The target was an HMA domain-containing protein from unclassified Actinomycetota, possibly a single domain of the full protein.

Target sequence: MDAVHIRTHGLEDDECAARVEMSICHLDGVASVIAVKSLDITSVLYFEDRVAPEDLLRAVRDAGFDAEIVRPEALAVAS

Starting minibinder sequence: GPSFYEIIASHKDGKEAEETALELAPSLMAEIRRKLAEGSEESLEEVKELLLDLYNGITALREIVAANNN

Here is the predicted structure of the unmutated complex.
């Protein structure tokens, strides 16, 4: 099982976030997904023997949004 | 209480760690959704921390599984 954070450009409202979540949750092997419009991030927990990061990126793009995998440092809180 | 990472990282057995991660993930996601619904700047910073905690916990899980396969 693996986790990935996907920078998701264009999440302007809750409908956009829901559309991304629906596109990803239809893939076999996705355990959980949450699209966070205020951070431009879609976080996915998945089984890597059933679905690949490339499939997740494609699902976000198919929903109509630019997508790239981000390093966890991009989520770090400055203190 | 211990973080998601701390709980996962305490395991020695990869199957037990994975089962625990699957069991806890819905609660972690529900907490993230609650904080997003609050909408405050403080709650948003906590969401960032929880998303990092998820990543670190799953990274720890993968390391435990790898060690068990040696």
């Amino acid at each position: 099982m693996d986790a990935v954070h996907i920078r998701t450009h264009g999440l302007e409202d809750d409908e956009c976030a829901a559309r991304v979540e629906m596109s990803i949750c239809h893939l076999d092997g996705v355990a959980s997904v949450i699209a966070v419009k205020s951070l431009d991030i879609t976080s996915v927990l998945y089984f890597e023997d059933r679905v690949a990061p490339e499939d997740l990126l494609r699902a976000v793009r198919d929903a109509g949004f630019d997508a790239e995998i981000v390093r966890p440092e991009a989520l770090a809180v400055a203190s | 209480g211990p973080s998601f990472y701390e709980i996962i990282a305490s395991h020695k057995d990869g199957k037990e760690a994975e089962e625990t991660a699957l069991e806890l993930a819905p609660s972690l996601m529900a907490e993230i959704r609650r904080k997003l619904a609050e909408g405050s700047e403080e709650s948003l910073e906590e969401v960032k921390e929880l998303l990092l905690d998820l990543y670190n916990g799953i990274t720890a899980l993968r390391e435990i599984v790898a060690a068990n396969n040696n």

All structures and outcomes described here came from model predictions, and none from experiment.

In the first trial the binder was changed by Y55→Q, in its third helix. What followed for predicted binding was enhancement. The tyrosine had rested against the target's H5, on a strand, and P72, in a helix. Glutamine kept the contact with P72 and formed a hydrogen bond to H5. Histidine has ring nitrogens that can pair with an amide, so the smaller, polar side chain may have suited this spot better than an aromatic ring. Elsewhere, binder M29 reached target V33, while binder L61 lost touch with target M1. This design became the incumbent, the running best on which the next trial was built.

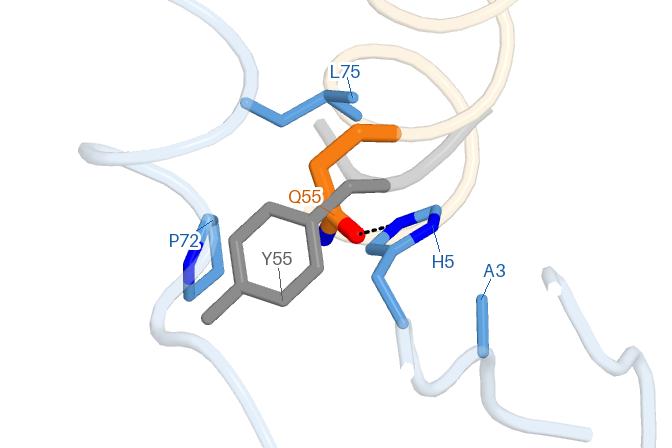
Y55→Q beside target A3, H5, P72 and L75, with the old side chain in gray, the new one in orange and the target's residues in blue. These views use one predicted model apiece and draw its polar contacts as dashes; only those that persist from model to model count as bonds in the text.

In the second trial the V47→M replacement, also in the third helix, compromised predicted affinity for the target. Valine had only grazed target V36, whereas methionine reached far enough to lie against it. The added contact did not explain the loss, although a long, flexible side chain generally pays a price for being held in place. The incumbent kept V47.

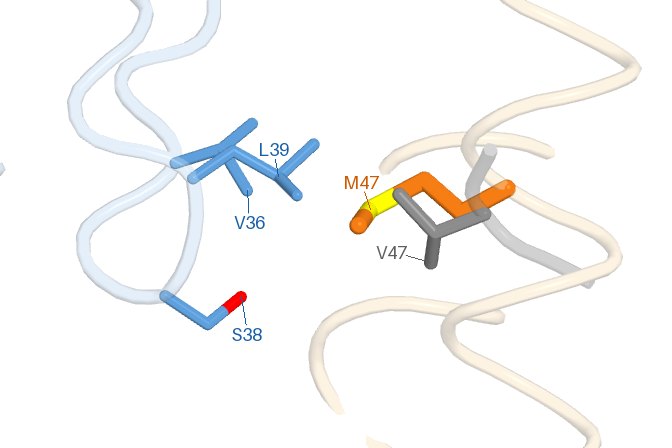
V47→M with target V36, S38 and L39.

When the binder took on L22→I in its second helix and L52→F in its third, the result of the third trial was a large improvement in predicted binding. Isoleucine met the same target loop residues as leucine had, M1 and F47. At position 52, leucine had scarcely reached target L75 and A76, and phenylalanine settled against both. Binder E18 also gained a hydrogen bond to the backbone of target M1, while coming near the like charge of target E48. A better hydrophobic fit at either site could have contributed, but the replacements came together and neither could claim the credit. Both passed into the new incumbent.

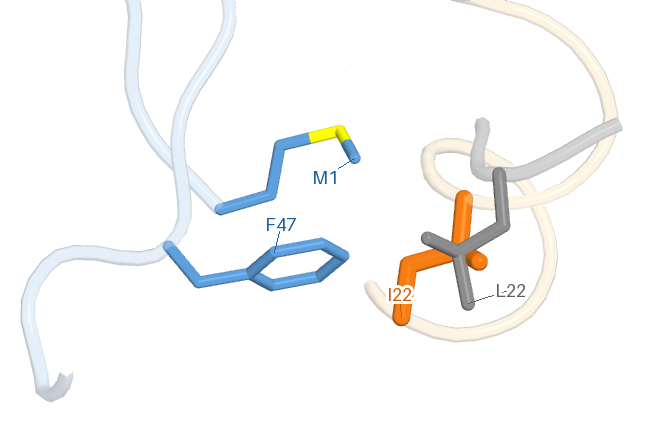
L22→I with target M1 and F47.

For the fourth trial the binder was changed by R62→Y, late in the third helix. What followed was a severe impairment of predicted binding. Arginine had formed a salt bridge with target E48, and tyrosine found no lasting partner. With D2 and E48 close by, this part of the target was acidic, and a neutral ring presumably could not stand in for a positive charge. New contacts from binder K48, L51 and L54 did not make up the difference, and R62 stayed.

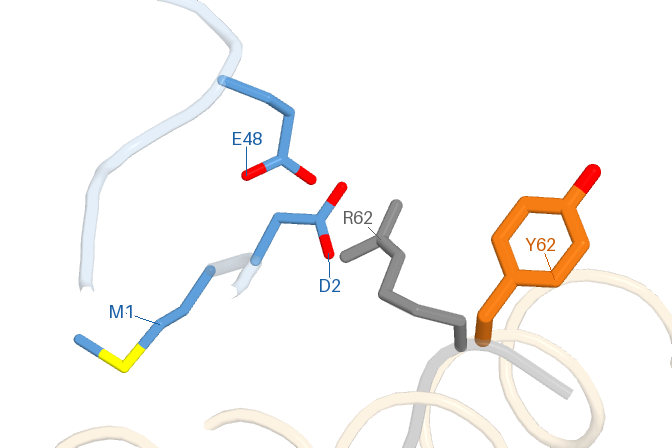
R62→Y with target M1, D2 and E48.

The fifth trial paired E18→I with I22→A, both in the second helix, and the pair sharply compromised predicted affinity. Isoleucine at 18 removed the like-charge encounter with target E48, but it also gave up the hydrogen bond to the M1 backbone and made no stable contact of its own. Alanine at 22 lost target F47 and only brushed M1. The two replacements loosened the hold on the same corner of the target, which probably explained the result, although their shares could not be separated. Neither was kept.

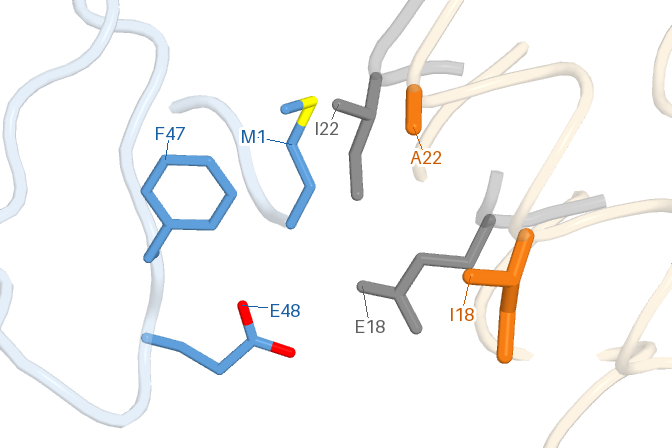
I22→A and E18→I with target M1, F47 and E48.

When the binder took on M29→Q and L36→M, both in the second helix, the sixth trial ended in a loss of predicted binding. M29 had spread across the target's strand residues S32, V33, I34 and L45. Glutamine retained I34 and made hydrogen bonds to S32 and the V33 backbone, but it let go of L45, as did binder A25 and P26, while binder L54 and I58 picked that residue up. Methionine at 36 touched target V36 just as leucine had. The new hydrogen bonds may have been poor payment for hydrophobic coverage, since polar groups must shed water to enter an interface. The replacement at 36 could also have mattered, and the incumbent stood.

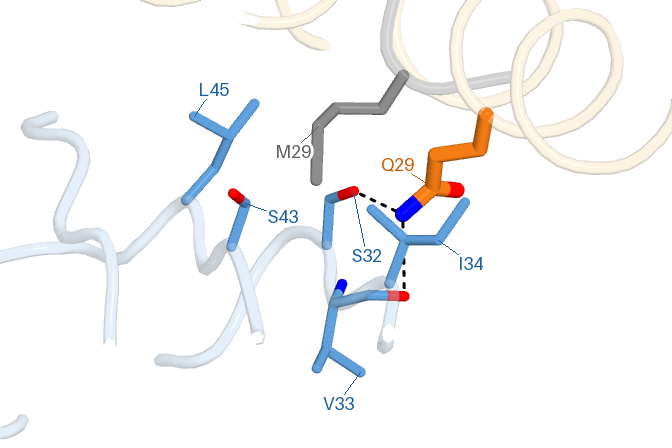
M29→Q with target S32, V33, I34, S43 and L45.

In the seventh trial the second helix was changed by A25→V and R33→Q. What followed for predicted binding was severe impairment, and the binder could no longer be placed reliably on the target. In the incumbent, A25 lay against target L45, while R33 formed a salt bridge with target E21, donated a hydrogen bond to the V33 backbone and leaned on I34. Glutamine had no charge for that bridge, and a branched valine might have crowded the space that alanine occupied. Without a trustworthy structure these remained conjectures, and both replacements were dropped.

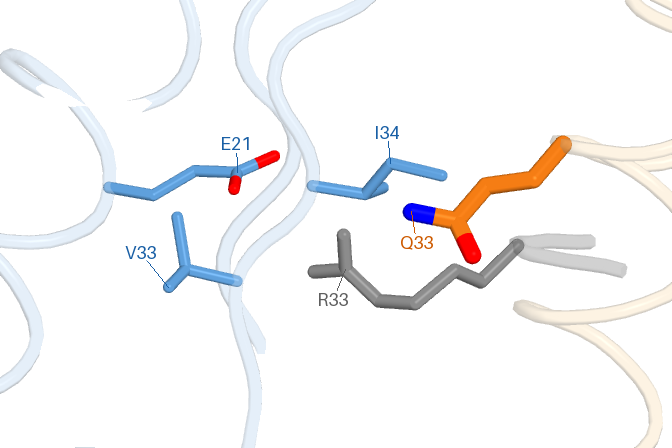
R33→Q with target E21, V33 and I34.

In the eighth trial R33→K, together with L44→F in the third helix, compromised predicted affinity. Lysine preserved the salt bridge to target E21 and the contact with I34, but not the hydrogen bond to the V33 backbone. Arginine's broad guanidinium group can serve several partners at once more readily than lysine's single amino group. Phenylalanine at 44 touched target S38 and L39, where leucine in this incumbent had engaged only S38. Either the missing hydrogen bond or the bulkier ring could have been responsible, and neither replacement was retained.

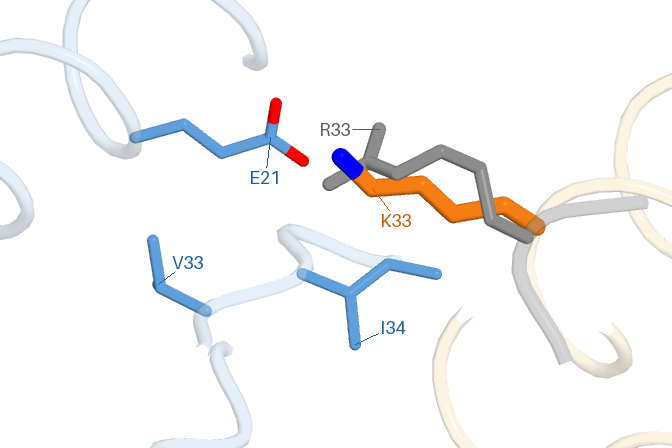
R33→K with target E21, V33 and I34.

When the binder took on F52→Q in the ninth trial, the result was an improvement in predicted binding. Phenylalanine had covered target L75 and A76, and glutamine touched only L75, so the contacts offered no clear explanation. Perhaps this site was exposed enough to favor a side chain that could rest its carbons on L75 and leave a polar tip in water. The trial did show that the aromatic ring introduced earlier was dispensable. The Q52 design became the incumbent.

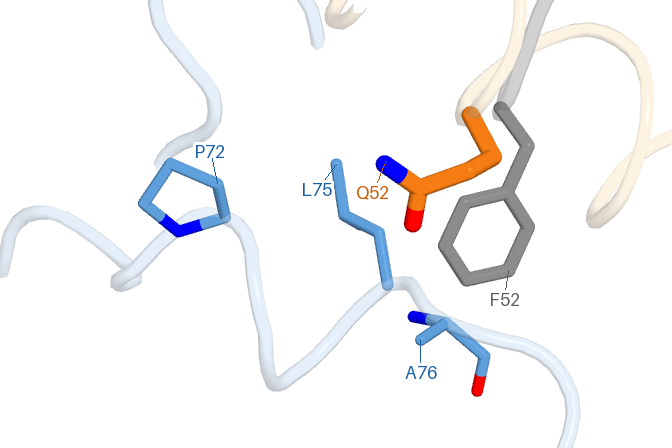
F52→Q with target P72, L75 and A76.

For the tenth trial the binder was changed by E18→R and R33→I. What followed was a heavy impairment of predicted binding, with a shift in how the binder sat. Arginine at 18 lay against target F47, but it lacked the hydrogen bond to M1 and faced another like charge, target R50. Isoleucine at 33 touched target V36 and lost all of the former links to E21, V33 and I34. Binder I22, M29 and I32 each lost a partner too, although new contacts formed elsewhere. The shift suggested that the polar links at 18 and 33, one or both, had helped to keep the second helix in register. The incumbent was unchanged.

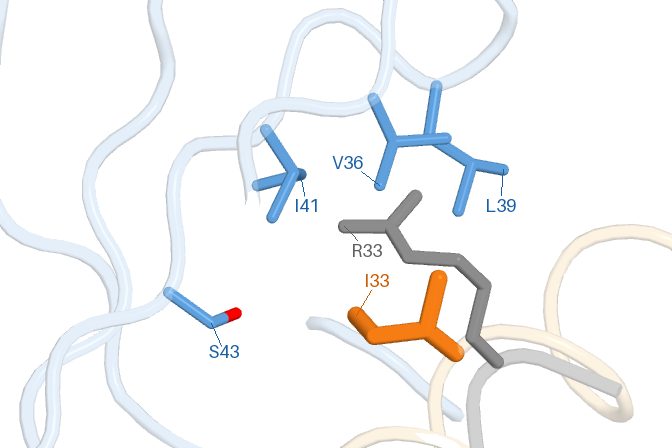
R33→I with target V36, L39, I41 and S43, the old binder laid onto the new pose.

In the eleventh trial E18→W, combined with L51→T in the third helix, greatly compromised predicted affinity and left no dependable model of the complex. Tryptophan put a bulky ring where glutamate had bonded to the target's M1 backbone. L51 had been in only light contact with target H5, L39, S43 and L75, but threonine is shorter, more polar and less comfortable in a helix. Either replacement might have unsettled the interface, and both were discarded.

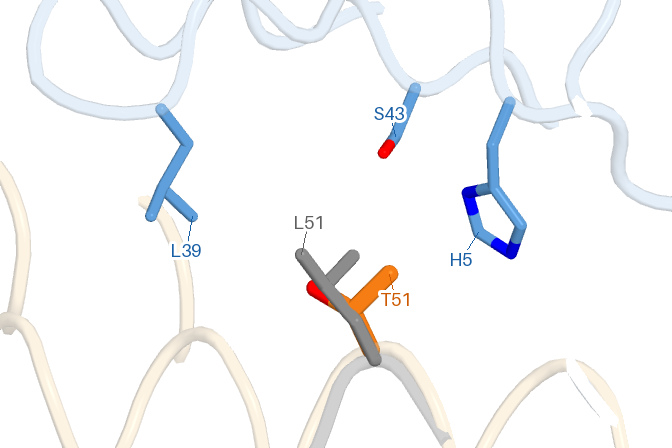
L51→T with target H5, L39 and S43.

When the binder took on L44→Y alone, the twelfth trial produced a large loss of predicted binding. Leucine had by now been resting on both S38 and L39, in a target helix, and tyrosine kept only S38. One lost contact was a thin explanation for so large an effect. Since phenylalanine here had also been part of a weaker design, the site may have preferred a compact aliphatic side chain to a ring. L44 remained.

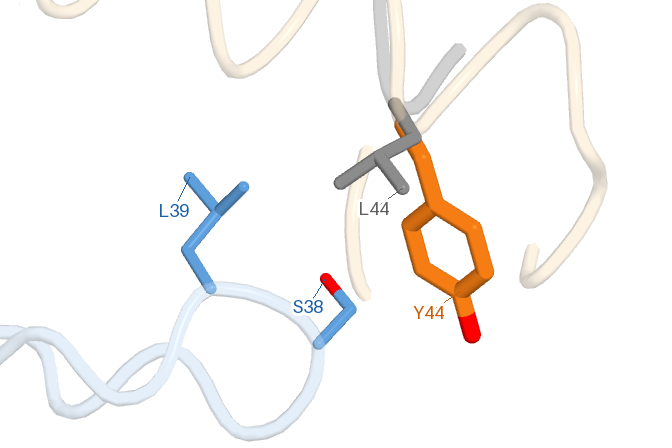
L44→Y with target S38 and L39.

In the thirteenth trial the binder was changed by L51→M. What followed for predicted binding was marked impairment. Where leucine had skimmed the surface, methionine pressed against target H5, L39 and I41, and a hydrogen bond involving the backbone linked it to H5. However, binder Q55 lost its own hydrogen bond to H5, and binder R62 lost one it had been making to the target's M1 backbone. The longer side chain may have improved its local fit at the expense of the rest of the helix. The incumbent kept L51.

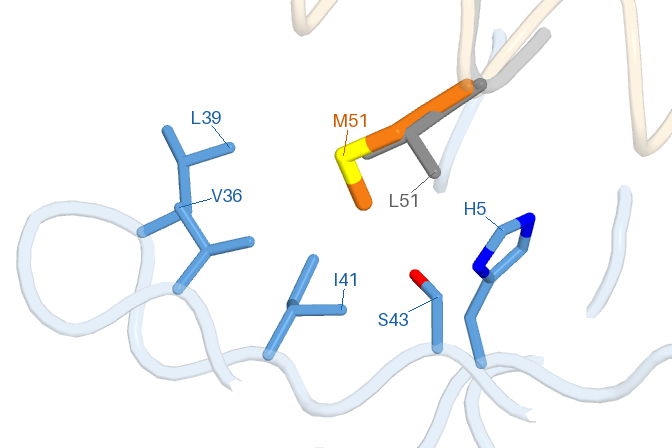
L51→M with target H5, V36, L39, I41 and S43.

The fourteenth trial combined A25→M with Q52→R, which severely compromised predicted affinity, and no credible docked arrangement emerged. Methionine demanded far more room than alanine had used against target L45, and arginine brought a charge to the position beside hydrophobic L75. Both enlargements of A25 had now coincided with an uncertain complex, which hinted at a tight space, although each had come with a second replacement. The incumbent stood.

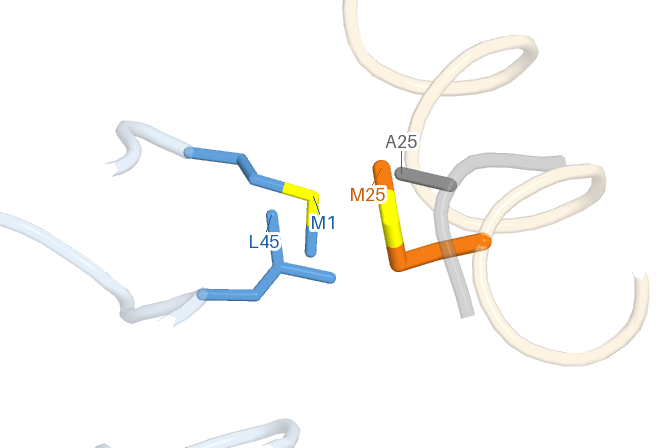
A25→M with target M1 and L45, the variant laid onto the earlier design's pose.

When the binder took on V47→T and Q55→A in the fifteenth trial, the result was a large loss of predicted binding. Threonine gave up valine's faint contact with target L39. Alanine still touched target P72, but it lost the hydrogen bond to H5 and the contact with L75 that glutamine had been making. This fitted the idea that the amide at 55 was useful, though a polar group at 47 could have added to the cost. Neither replacement was adopted.

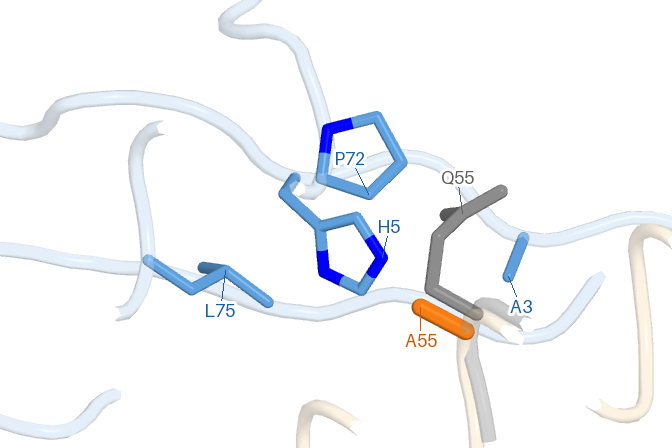
Q55→A with target A3, H5, P72 and L75.

In the sixteenth trial the binder was changed by A21→L, in the second helix. What followed was a steep impairment of predicted binding. Leucine made firm contact with target M1, which alanine had hardly reached. Meanwhile binder R62 lost both its hydrogen bond to the M1 backbone and its salt bridge to target E48, pairing with D2 instead, and binder P26 came away from target L45. The extra bulk had probably disturbed the arrangement around the target's amino terminus, and A21 was retained.

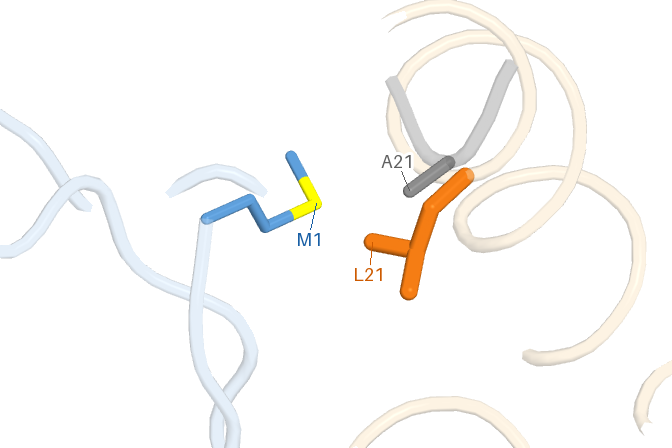
A21→L with target M1.

The best design overall was therefore the one from the ninth trial, which differed from the start by L22→I, L52→Q and Y55→Q. It was predicted to bind far better than the starting design, and its interface was modelled with confidence.

Final sequence: GPSFYEIIASHKDGKEAEETAIELAPSLMAEIRRKLAEGSEESLEEVKELLQDLQNGITALREIVAANNN

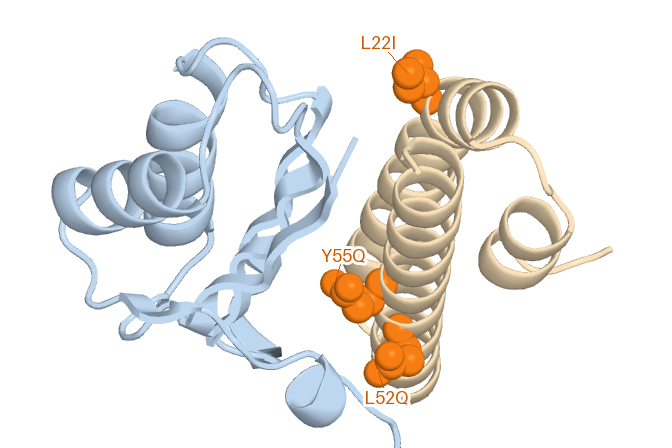
The whole final complex, with the target in pale blue, the binder in pale orange and the side chains that differ from the start as orange spheres.

Taken together, the predictions favored a binder that laid two helices over the target's strands, with hydrophobic contacts held between polar anchors. On the binder's second helix, they favored a branched hydrophobic residue at 22 against target M1 and F47, methionine at 29 across S32, V33, I34 and L45, and arginine at 33 to reach both E21 and the V33 backbone. Glutamate at 18 bonded to the target's M1 backbone, while binder I32 and L36 covered target I34 and V36. The evidence for 18, 22, 25, 29, 33 and 36 came only from paired replacements, so those preferences were less certain.

On the third helix, the predictions favored leucine at 44 beside target S38 and L39, glutamine at 52 beside L75, glutamine at 55 to hydrogen-bond with H5, and arginine at 62 for the acidic patch of D2 and E48. Binder K48 and I58 completed the contact, at target L39 and at D2 and A3 respectively. The predictions disfavored removing either arginine, putting tyrosine at 44, enlarging the alanine at 21 and probably the one at 25, and placing methionine at 47 or 51. Added contact repeatedly came with weaker predicted binding, most severely when it displaced existing hydrogen bonds or salt bridges.